# Nanobody mutations against a molybdate transport regulator

The target is the molybdate transport system regulatory protein from Bacteroidota.

Target sequence: MKKSTVKLKSKLWIEINGIKCFGPGPCTLLELIEETGSISQAAKKMNMSYKKAWEIVSRLNDVTGHQFVLSNTGGEHGGGSHISDKAKEMIRNYQHLQERLQGFLEREEGFIDI

Starting nanobody, numbered sequentially: EVQLQESGGGLVQAGGSLRLSCAASGRGFSTYDMGWFRQAPGKEREFVAEINRDGGSTYYADSVKGRFTISRDNAKNTVYLQMNSLKPEDTAVYYCAAMNLRPPSSMYWGQGTQVTVSS

In silico complex, binder last:
């Protein structure tokens, strides 16, 4: 007779002034923008339209008053887009909270006894 | 605020070339990243190409990479799209866009120019 395996799942997002602006999607998008140097390439990797990717970034910038994505003025290797220190901080903080939340949920899985 | 006007569209046979221009009026052209988008009948507007504000980086949709080249001349407040090896599937209205993510974020569009590629 097989034992039941219980896994607790969650979805964490951040609202600022009542506006949902950060979560798994925006977090991944920002990481891909840093990796690729381009909103369009990041959107492609996520199978997301350019319009949607641009809207995600613009919402973050507008709601927070900070630029999360910066356009380089270029250099020897050309410019492109990269993420700001504020964006890197948000990613770190979000991922840390996700890890803590997952750890709590794993400790509580025995609460659901099926 | 910036206003954008595209030109250079038209009818061309497959394999041919066209050069689109987008003239900007208003202030601060050099503070905008610029892009070209296109919309075929019954389809959503899709990304074609993007160039950063200083011209240092360019990005292309896979469907046009190697055939299209975006460029800009900040002294003339103009962005260009050189379209080579045109195919019937490139038929669309082509739109120029000016984009700035400094809050409040802004995206301005031109009126569009028709490109038709015949077999």
């Amino acid at each position: 007779m097989k034992k039941s395996t219980v896994k607790l799942k969650s979805k964490l997002w951040i609202e600022i002034n009542g506006i949902k602006c950060f979560g798994p999607g925006p977090c991944t998008l920002l990481e891909l923008i840093e990796e690729t140097g381009s909103i369009s390439q990041a959107a492609k990797k996520m199978n997301m339209s350019y319009k949607k990717a641009w809207e995600i970034v613009s919402r973050l910038n507008d709601v927070t008053g900070h630029q999360f994505v910066l356009s380089n003025t270029g250099g020897e290797h050309g410019g492109g887009s990269h993420i700001s220190d504020k964006a890197k901080e948000m990613i770190r903080n979000y991922q840390h909270l996700q890890e803590r939340l997952q750890g709590f949920l794993e400790r509580e899985e025995g609460f659901i006894d099926i | 605020e910036v206003q954008l006007q595209e030109s250079g569209g038209g009818l061309v046979q497959a394999g041919g070339s066209l050069r689109l221009s987008c003239a900007a009026s208003g202030r601060g052209f050099s503070t905008y990243d610029m892009g070209w988008f296109r919309q075929a009948p019954g389809k959503e507007r899709e990304f074609v190409a993007e160039i950063n504000r200083d011209g240092g980086s360019t990005y292309y949709a896979d469907s046009v990479k190697g055939r299209f080249t975006i460029s800009r001349d900040n002294a003339k407040n103009t962005v260009y799209l050189q379209m080579n090896s045109l195919k019937p599937e490139d038929t669309a209205v082509y739109y120029c866009a000016a984009m700035n993510l400094r809050p409040p974020s802004s995206m301005y569009w031109g009126q569009g120019t028709q490109v038709t590629v015949s077999s």

All structures and binding outcomes here are computed, not measured.

## Arg53 to Ser, Pro103 to Ser

Problem: Do binder mutations Arg53 to Ser and Pro103 to Ser make association with the target less stable?

Solution: Yes, predicted association becomes far less stable. Arg53 grazes target Ser71, while Pro103 rests against target Asn61, Gly65 and Gln67. Losing proline may loosen the CDR3 loop, but the variant cannot be placed reliably, and neither mutation is isolated. The starting nanobody remains the parent sequence.

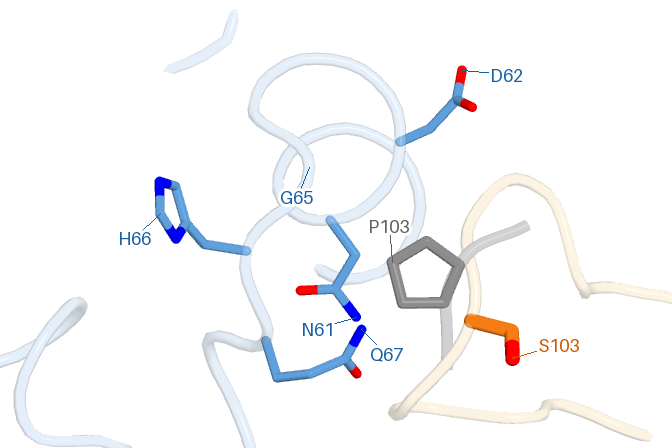
Pro103 to Ser (old side chain gray, new orange), with target Asn61, Asp62, Gly65, His66 and Gln67 in blue. Here and below, any dashes link polar atoms that lie close in one sampled model; the description keeps to bonds found in a majority of the models.

## Pro104 to Asp

Problem: Is it correct that the Pro104 to Asp variant outperforms the parent sequence in binding?

Solution: Incorrect; it is predicted to underperform badly and is dropped. Pro104 only brushes target Asp62. No dependable pose emerges, but aspartate might repel that residue or relax a useful bend.

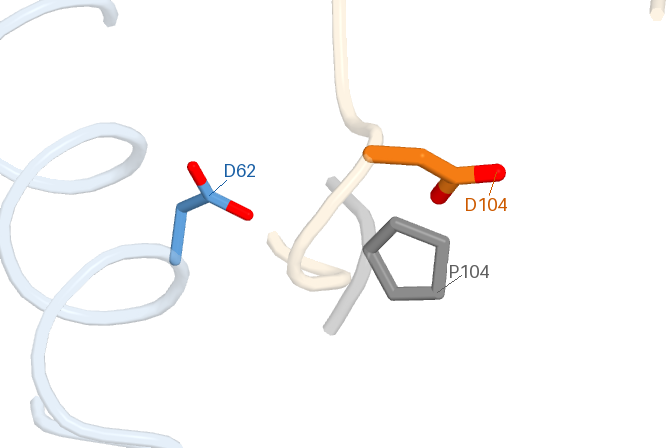
Pro104 to Asp beside target Asp62.

## Ser57 to Thr, Leu101 to Ile

Problem: Judge the variant with Ser57 to Thr and Leu101 to Ile: does binding drop?

Solution: Yes, predicted binding drops sharply. Ser57 hydrogen-bonds to the backbone of target Gly79 and Gly80; Leu101 nestles against target Trp54, Val57, Ser58 and Val69. Both replacements branch near the backbone and may fit poorly, though their placement is uncertain. Neither is kept.

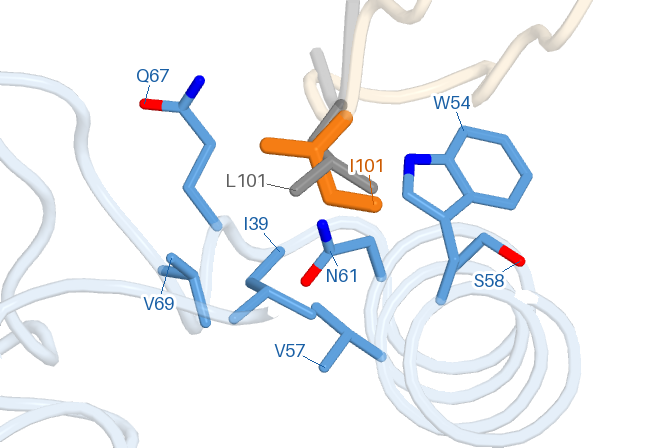
Leu101 to Ile among target Trp54, Val57, Ser58, Asn61 and Val69.

## Gly56 to Asn

Problem: True or false: the Gly56 to Asn variant binds less tightly than the parent sequence.

Solution: False; predicted binding is roughly equal, and glycine stays. Both residues skim target Gly79, and asparagine also skims Thr73. Changes elsewhere may cancel: for example, binder Glu50 gains a hydrogen bond to target Ser38, while binder Asp54 loses one to target Gly74.

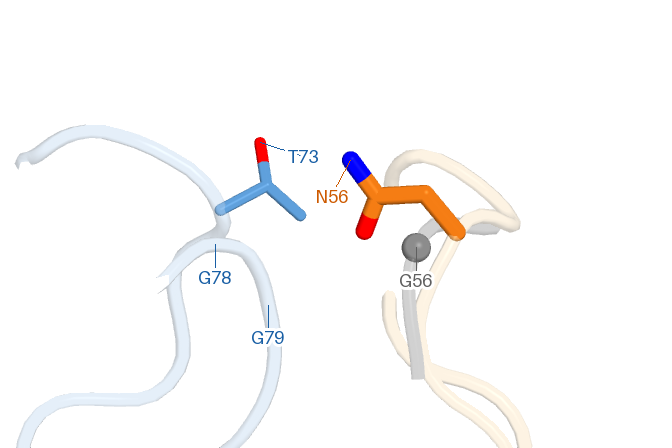
Gly56 to Asn near target Thr73, Gly78 and Gly79.

## Ser105 to Lys

Problem: True or false: relative to the parent sequence, Ser105 to Lys would favor binding.

Solution: False; it is expected to disfavor binding strongly, so serine stays. Ser105 lies against target Trp54 and Ser58 and hydrogen-bonds to target Asp62. Lysine yields no reliable pose; despite the nearby acid, partly burying its charge may be costly.

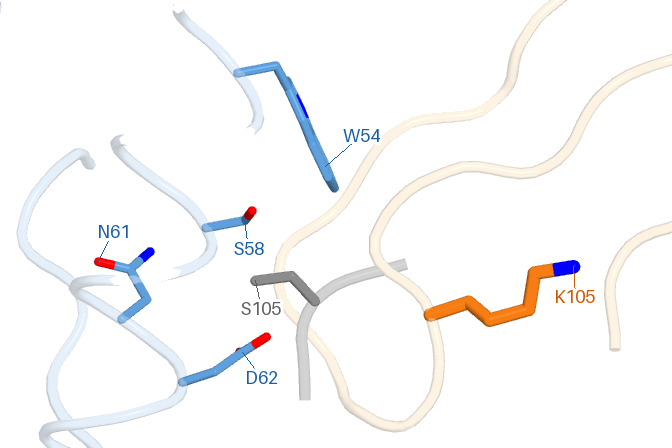
Ser105 to Lys, overlaid on the parent pose, with target Trp54, Ser58, Asn61 and Asp62.

## Met99 to Lys

Problem: Does Met99 to Lys make the association less stable?

Solution: Yes, the modelled association is less stable, and methionine stays. Met99 leans on target Tyr50. Lysine instead hydrogen-bonds to that tyrosine and meets target Trp54, while binder Glu50 gains a bond to target Ser38. These gains may not repay moving a charge from water onto an aromatic surface.

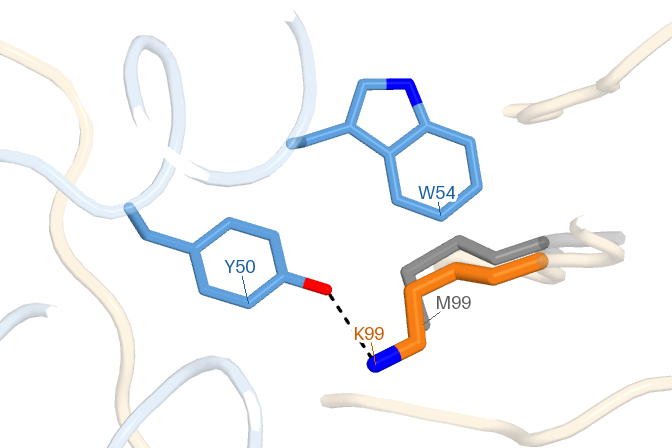
Met99 to Lys beside target Tyr50 and Trp54.

## Asp33 to His

Problem: Is it correct that the Asp33 to His variant outperforms the parent sequence?

Solution: Incorrect; its computed binding is far worse, and it is discarded. Asp33 hydrogen-bonds to target Ser71. A bulkier, mostly neutral ring may not reproduce that bond, though histidine's contacts are unresolved.

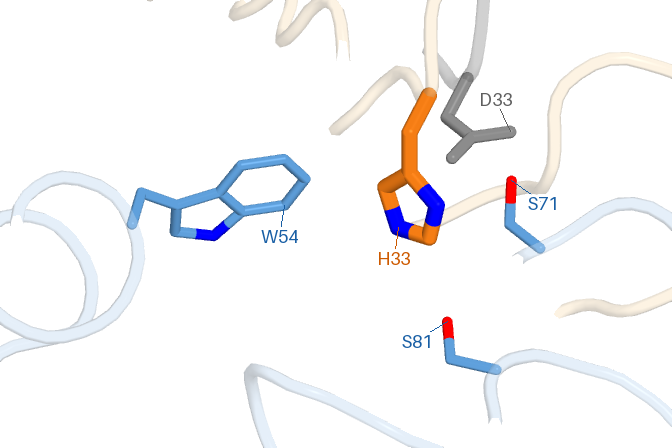
Asp33 to His with target Trp54, Ser71 and Ser81.

## Glu50 to Tyr, Ser105 to Thr

Problem: Judge the variant with Glu50 to Tyr and Ser105 to Thr: does binding drop?

Solution: Yes, predicted binding drops steeply. Binder Glu50 lightly touches target Ser38, Ser40 and Tyr50. A ring could crowd them, or threonine's methyl could disturb the bonds to target Asp62. Without a trustworthy pose or separate variants, the cause stays open. Neither is retained.

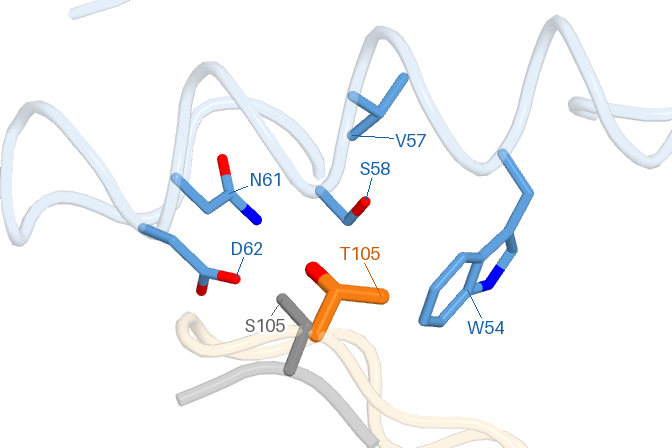
Ser105 to Thr, overlaid on the parent pose, with target Trp54, Ser58 and Asp62.

## Asp54 to Phe, Pro104 to Leu

Problem: True or false: the variant with Asp54 to Phe and Pro104 to Leu binds less tightly than the parent sequence.

Solution: True; it is predicted to bind far less tightly and is set aside. Binder Asp54 contacts target Thr73 and hydrogen-bonds to the Gly74 backbone, a bond phenylalanine's side chain cannot make. Losing Pro104 may also matter; the new arrangement is uncertain.

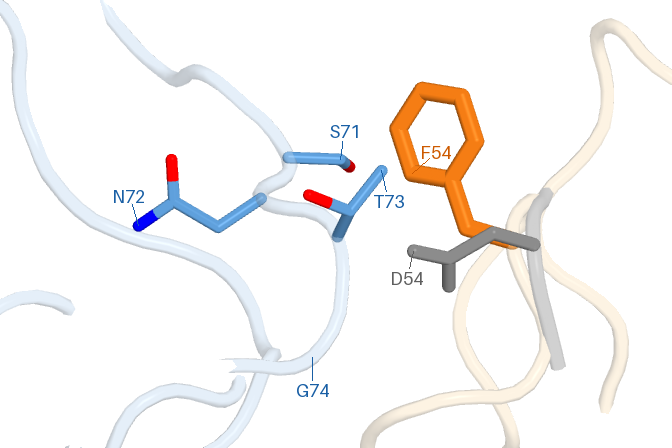
Asp54 to Phe beside target Ser71, Asn72, Thr73 and Gly74.

## Tyr59 to Asn

Problem: True or false: relative to the parent sequence, Tyr59 to Asn would favor binding.

Solution: True, in the prediction. Tyr59 covers target Gly37, Ser38 and Gly80 and bonds to the Gly37 backbone; asparagine instead hydrogen-bonds to Ser38. Binder Glu50 gains bonds to target Ser38 and Tyr50, although binder Tyr60 loses its backbone bond to target Gln41. A compact amide seems to suit this polar patch. This variant becomes the parent sequence.

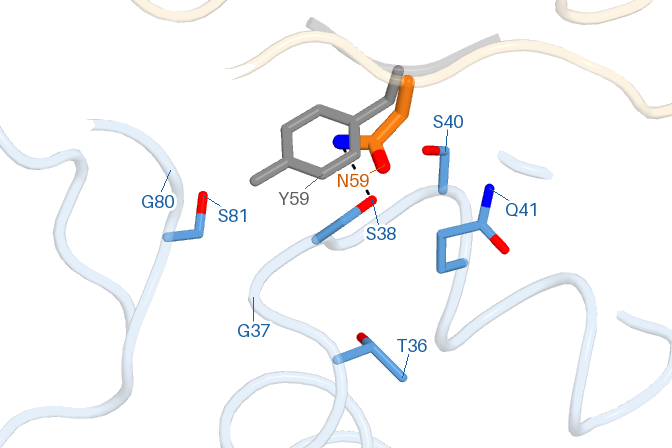
Tyr59 to Asn with target Gly37, Ser38, Gln41 and Gly80.

## Asp54 to Val, Pro103 to Leu

Problem: Do Asp54 to Val and Pro103 to Leu make the association less stable?

Solution: Yes, computed stability falls greatly, and the pair is dropped. Valine cannot supply aspartate's bond to target Gly74, and leucine replaces a proline resting on target Asn61 and Gly65. No credible pose emerges, and this variant alone cannot separate their effects.

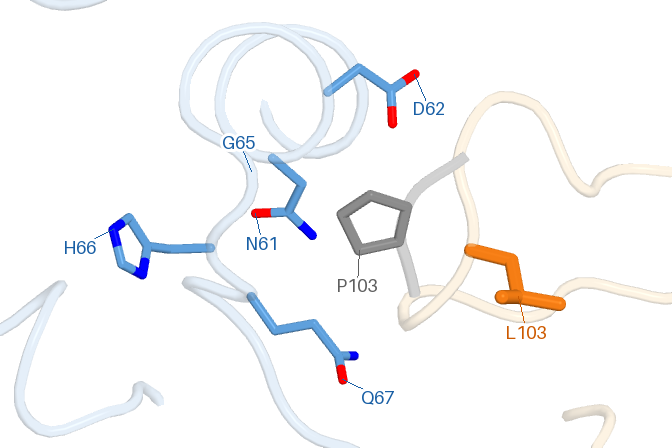
Pro103 to Leu, overlaid on the parent pose, with target Asn61, Gly65 and Gln67.

## Pro103 to Leu, Ser105 to Met

Problem: Is it correct that the variant with Pro103 to Leu and Ser105 to Met outperforms the parent sequence?

Solution: Correct; predicted binding improves, and both mutations carry forward. Leu103 keeps proline's contacts with target Asn61 and Gly65, hinting that valine caused the previous decline. Met105 gives up serine's bonds to target Asp62 but spreads across target Trp54, Val57, Ser58 and Asn61. A flexible, uncharged chain may suit this surface, though neither mutation is isolated.

Binder Leu101 also exchanges target Val57 and Ser58 for Ser71 and a backbone bond to Gln67, while binder Glu50 loses its bond to target Tyr50.

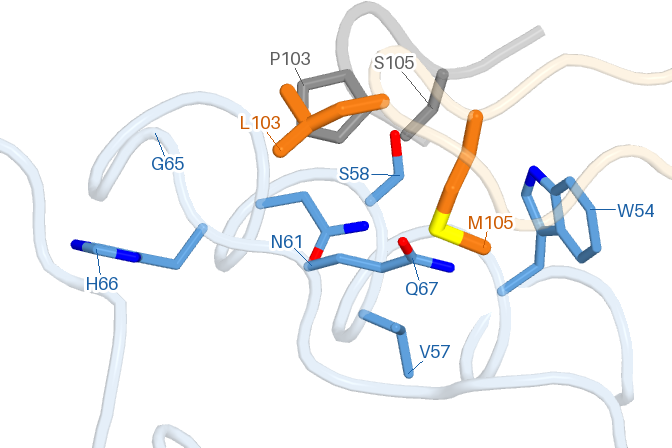
Ser105 to Met and Pro103 to Leu with target Trp54, Val57, Ser58, Asn61 and Gly65.

## Asn100 to Lys, Met105 to Leu

Problem: Judge the variant with Asn100 to Lys and Met105 to Leu: does binding drop?

Solution: Yes, modelled binding drops sharply, leaving no dependable pose. Asn100 only grazes target Trp54, whereas Met105 lies along that helix. Branched leucine may fit less well, or the added charge may interfere. Neither is adopted.

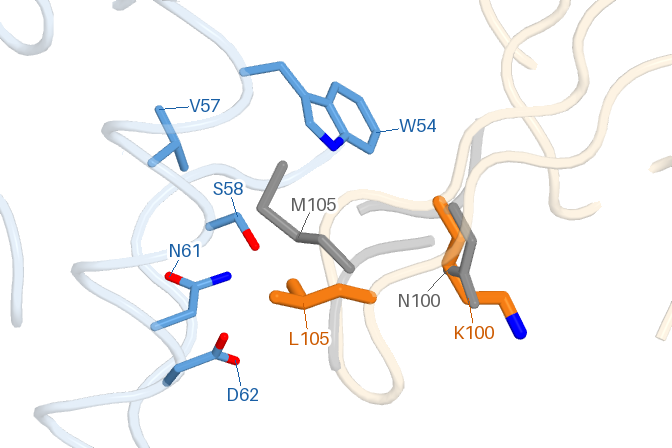
Met105 to Leu and Asn100 to Lys, overlaid on the parent pose, with target Trp54, Val57, Ser58 and Asn61.

## Arg53 to Ala, Leu101 to Ser

Problem: True or false: the variant with Arg53 to Ala and Leu101 to Ser binds less tightly than the parent sequence.

Solution: True; expected binding is far weaker, and the parent sequence stands. Arg53 brushes target Ser71 through Thr73, and Leu101 sits against target Trp54 and Ser71. The new contacts are uncertain, but shortening both side chains plausibly removes useful packing.

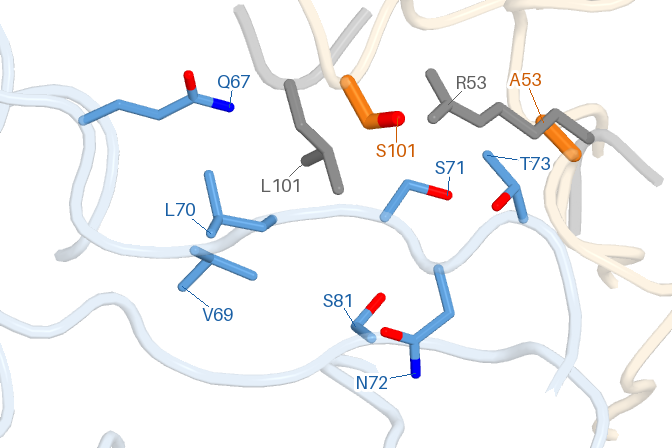
Leu101 to Ser and Arg53 to Ala, overlaid on the parent pose, with target Gln67, Ser71, Asn72 and Thr73.

## Asp33 to Arg, Leu101 to Tyr

Problem: True or false: together, Asp33 to Arg and Leu101 to Tyr would favor binding.

Solution: False; they are predicted to disfavor it heavily and are discarded. Both original residues meet target Ser71, Asp33 through a hydrogen bond. Larger replacements, one reversing the charge, may disrupt this spot, though no reliable structure shows how.

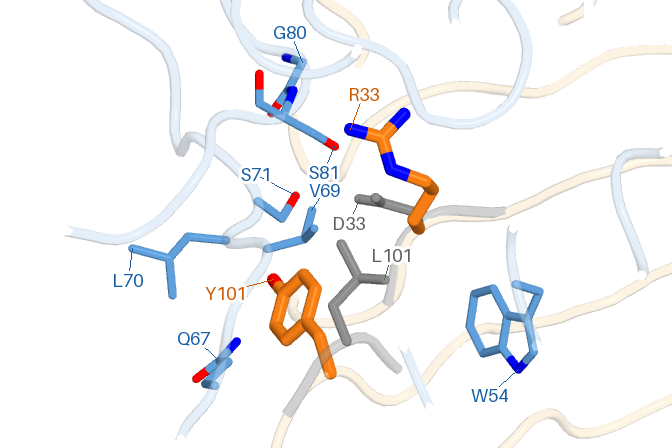
Leu101 to Tyr and Asp33 to Arg, overlaid on the parent pose, with target Trp54, Gln67 and Ser71.

## Asn52 to Phe, Ser106 to Lys

Problem: Do Asn52 to Phe and Ser106 to Lys make the association less stable?

Solution: No, predicted association becomes more stable, and both are kept. Asn52 only skims target Asn72, Gly79 and Gly80, whereas phenylalanine settles against Ser38 and Gly80. Binder Arg53 gains a bond to the target Asn72 backbone, while binder Glu50 loses its bond to target Ser38 and binder Asp54 leaves target Thr73 and Gly74. Position 106 merely brushes target Trp54 either way. The ring's packing may help, but the credit belongs to the pair.

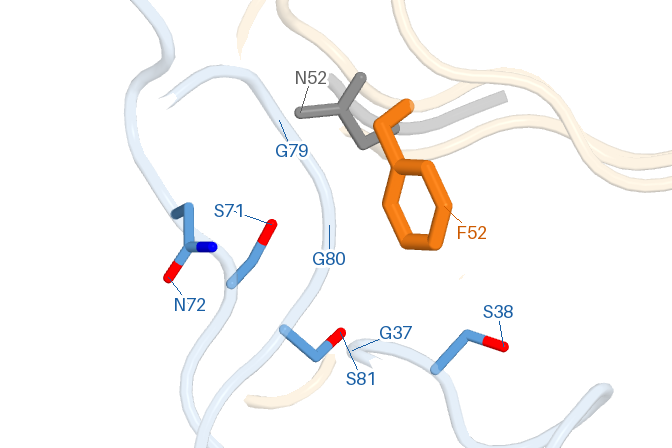
Asn52 to Phe with target Ser38, Asn72, Gly79 and Gly80.

## What the predictions favor

The best design combines Asn52 to Phe, Tyr59 to Asn, Pro103 to Leu, Ser105 to Met and Ser106 to Lys. Its interface is confidently modelled, and its predicted binding far exceeds the starting nanobody's.

Final sequence: EVQLQESGGGLVQAGGSLRLSCAASGRGFSTYDMGWFRQAPGKEREFVAEIFRDGGSTNYADSVKGRFTISRDNAKNTVYLQMNSLKPEDTAVYYCAAMNLRLPMKMYWGQGTQVTVSS

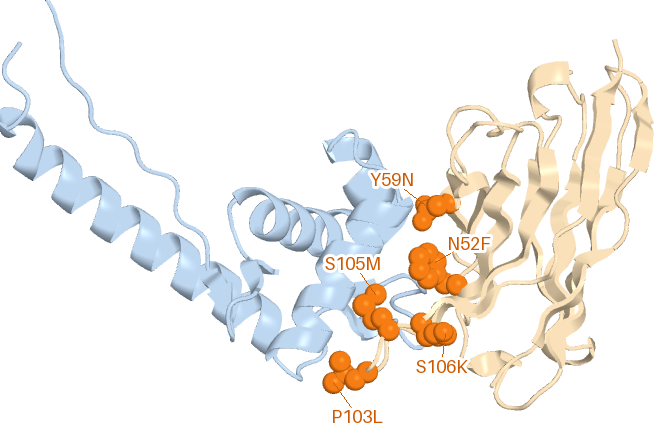
The final complex, with the target pale blue, the binder pale orange and mutated side chains as orange spheres.

The predictions favor nonpolar side chains along the target helix bearing Tyr50, Trp54 and Asn61, supplied by binder Phe37, Phe47, Met99, Leu101, Leu103, Met105 and Met107. Binder Phe52 adds a ring against target Ser38 and Gly80.

They also favor polar partners nearby: binder Asp33 for target Ser71, Glu50 for Ser40 and Asn59 for Ser38. Binder Arg53, Asp54 and Ser57 hydrogen-bond to the target backbone, and binder Asp62 forms a salt bridge with target Lys44.

Single mutations argue against lysine at binder positions 99 and 105, histidine at 33 and aspartate at 104. Paired mutations suggest, less firmly, avoiding replacement of Leu101, nonpolar residues at binder position 54 and branched ones at 105.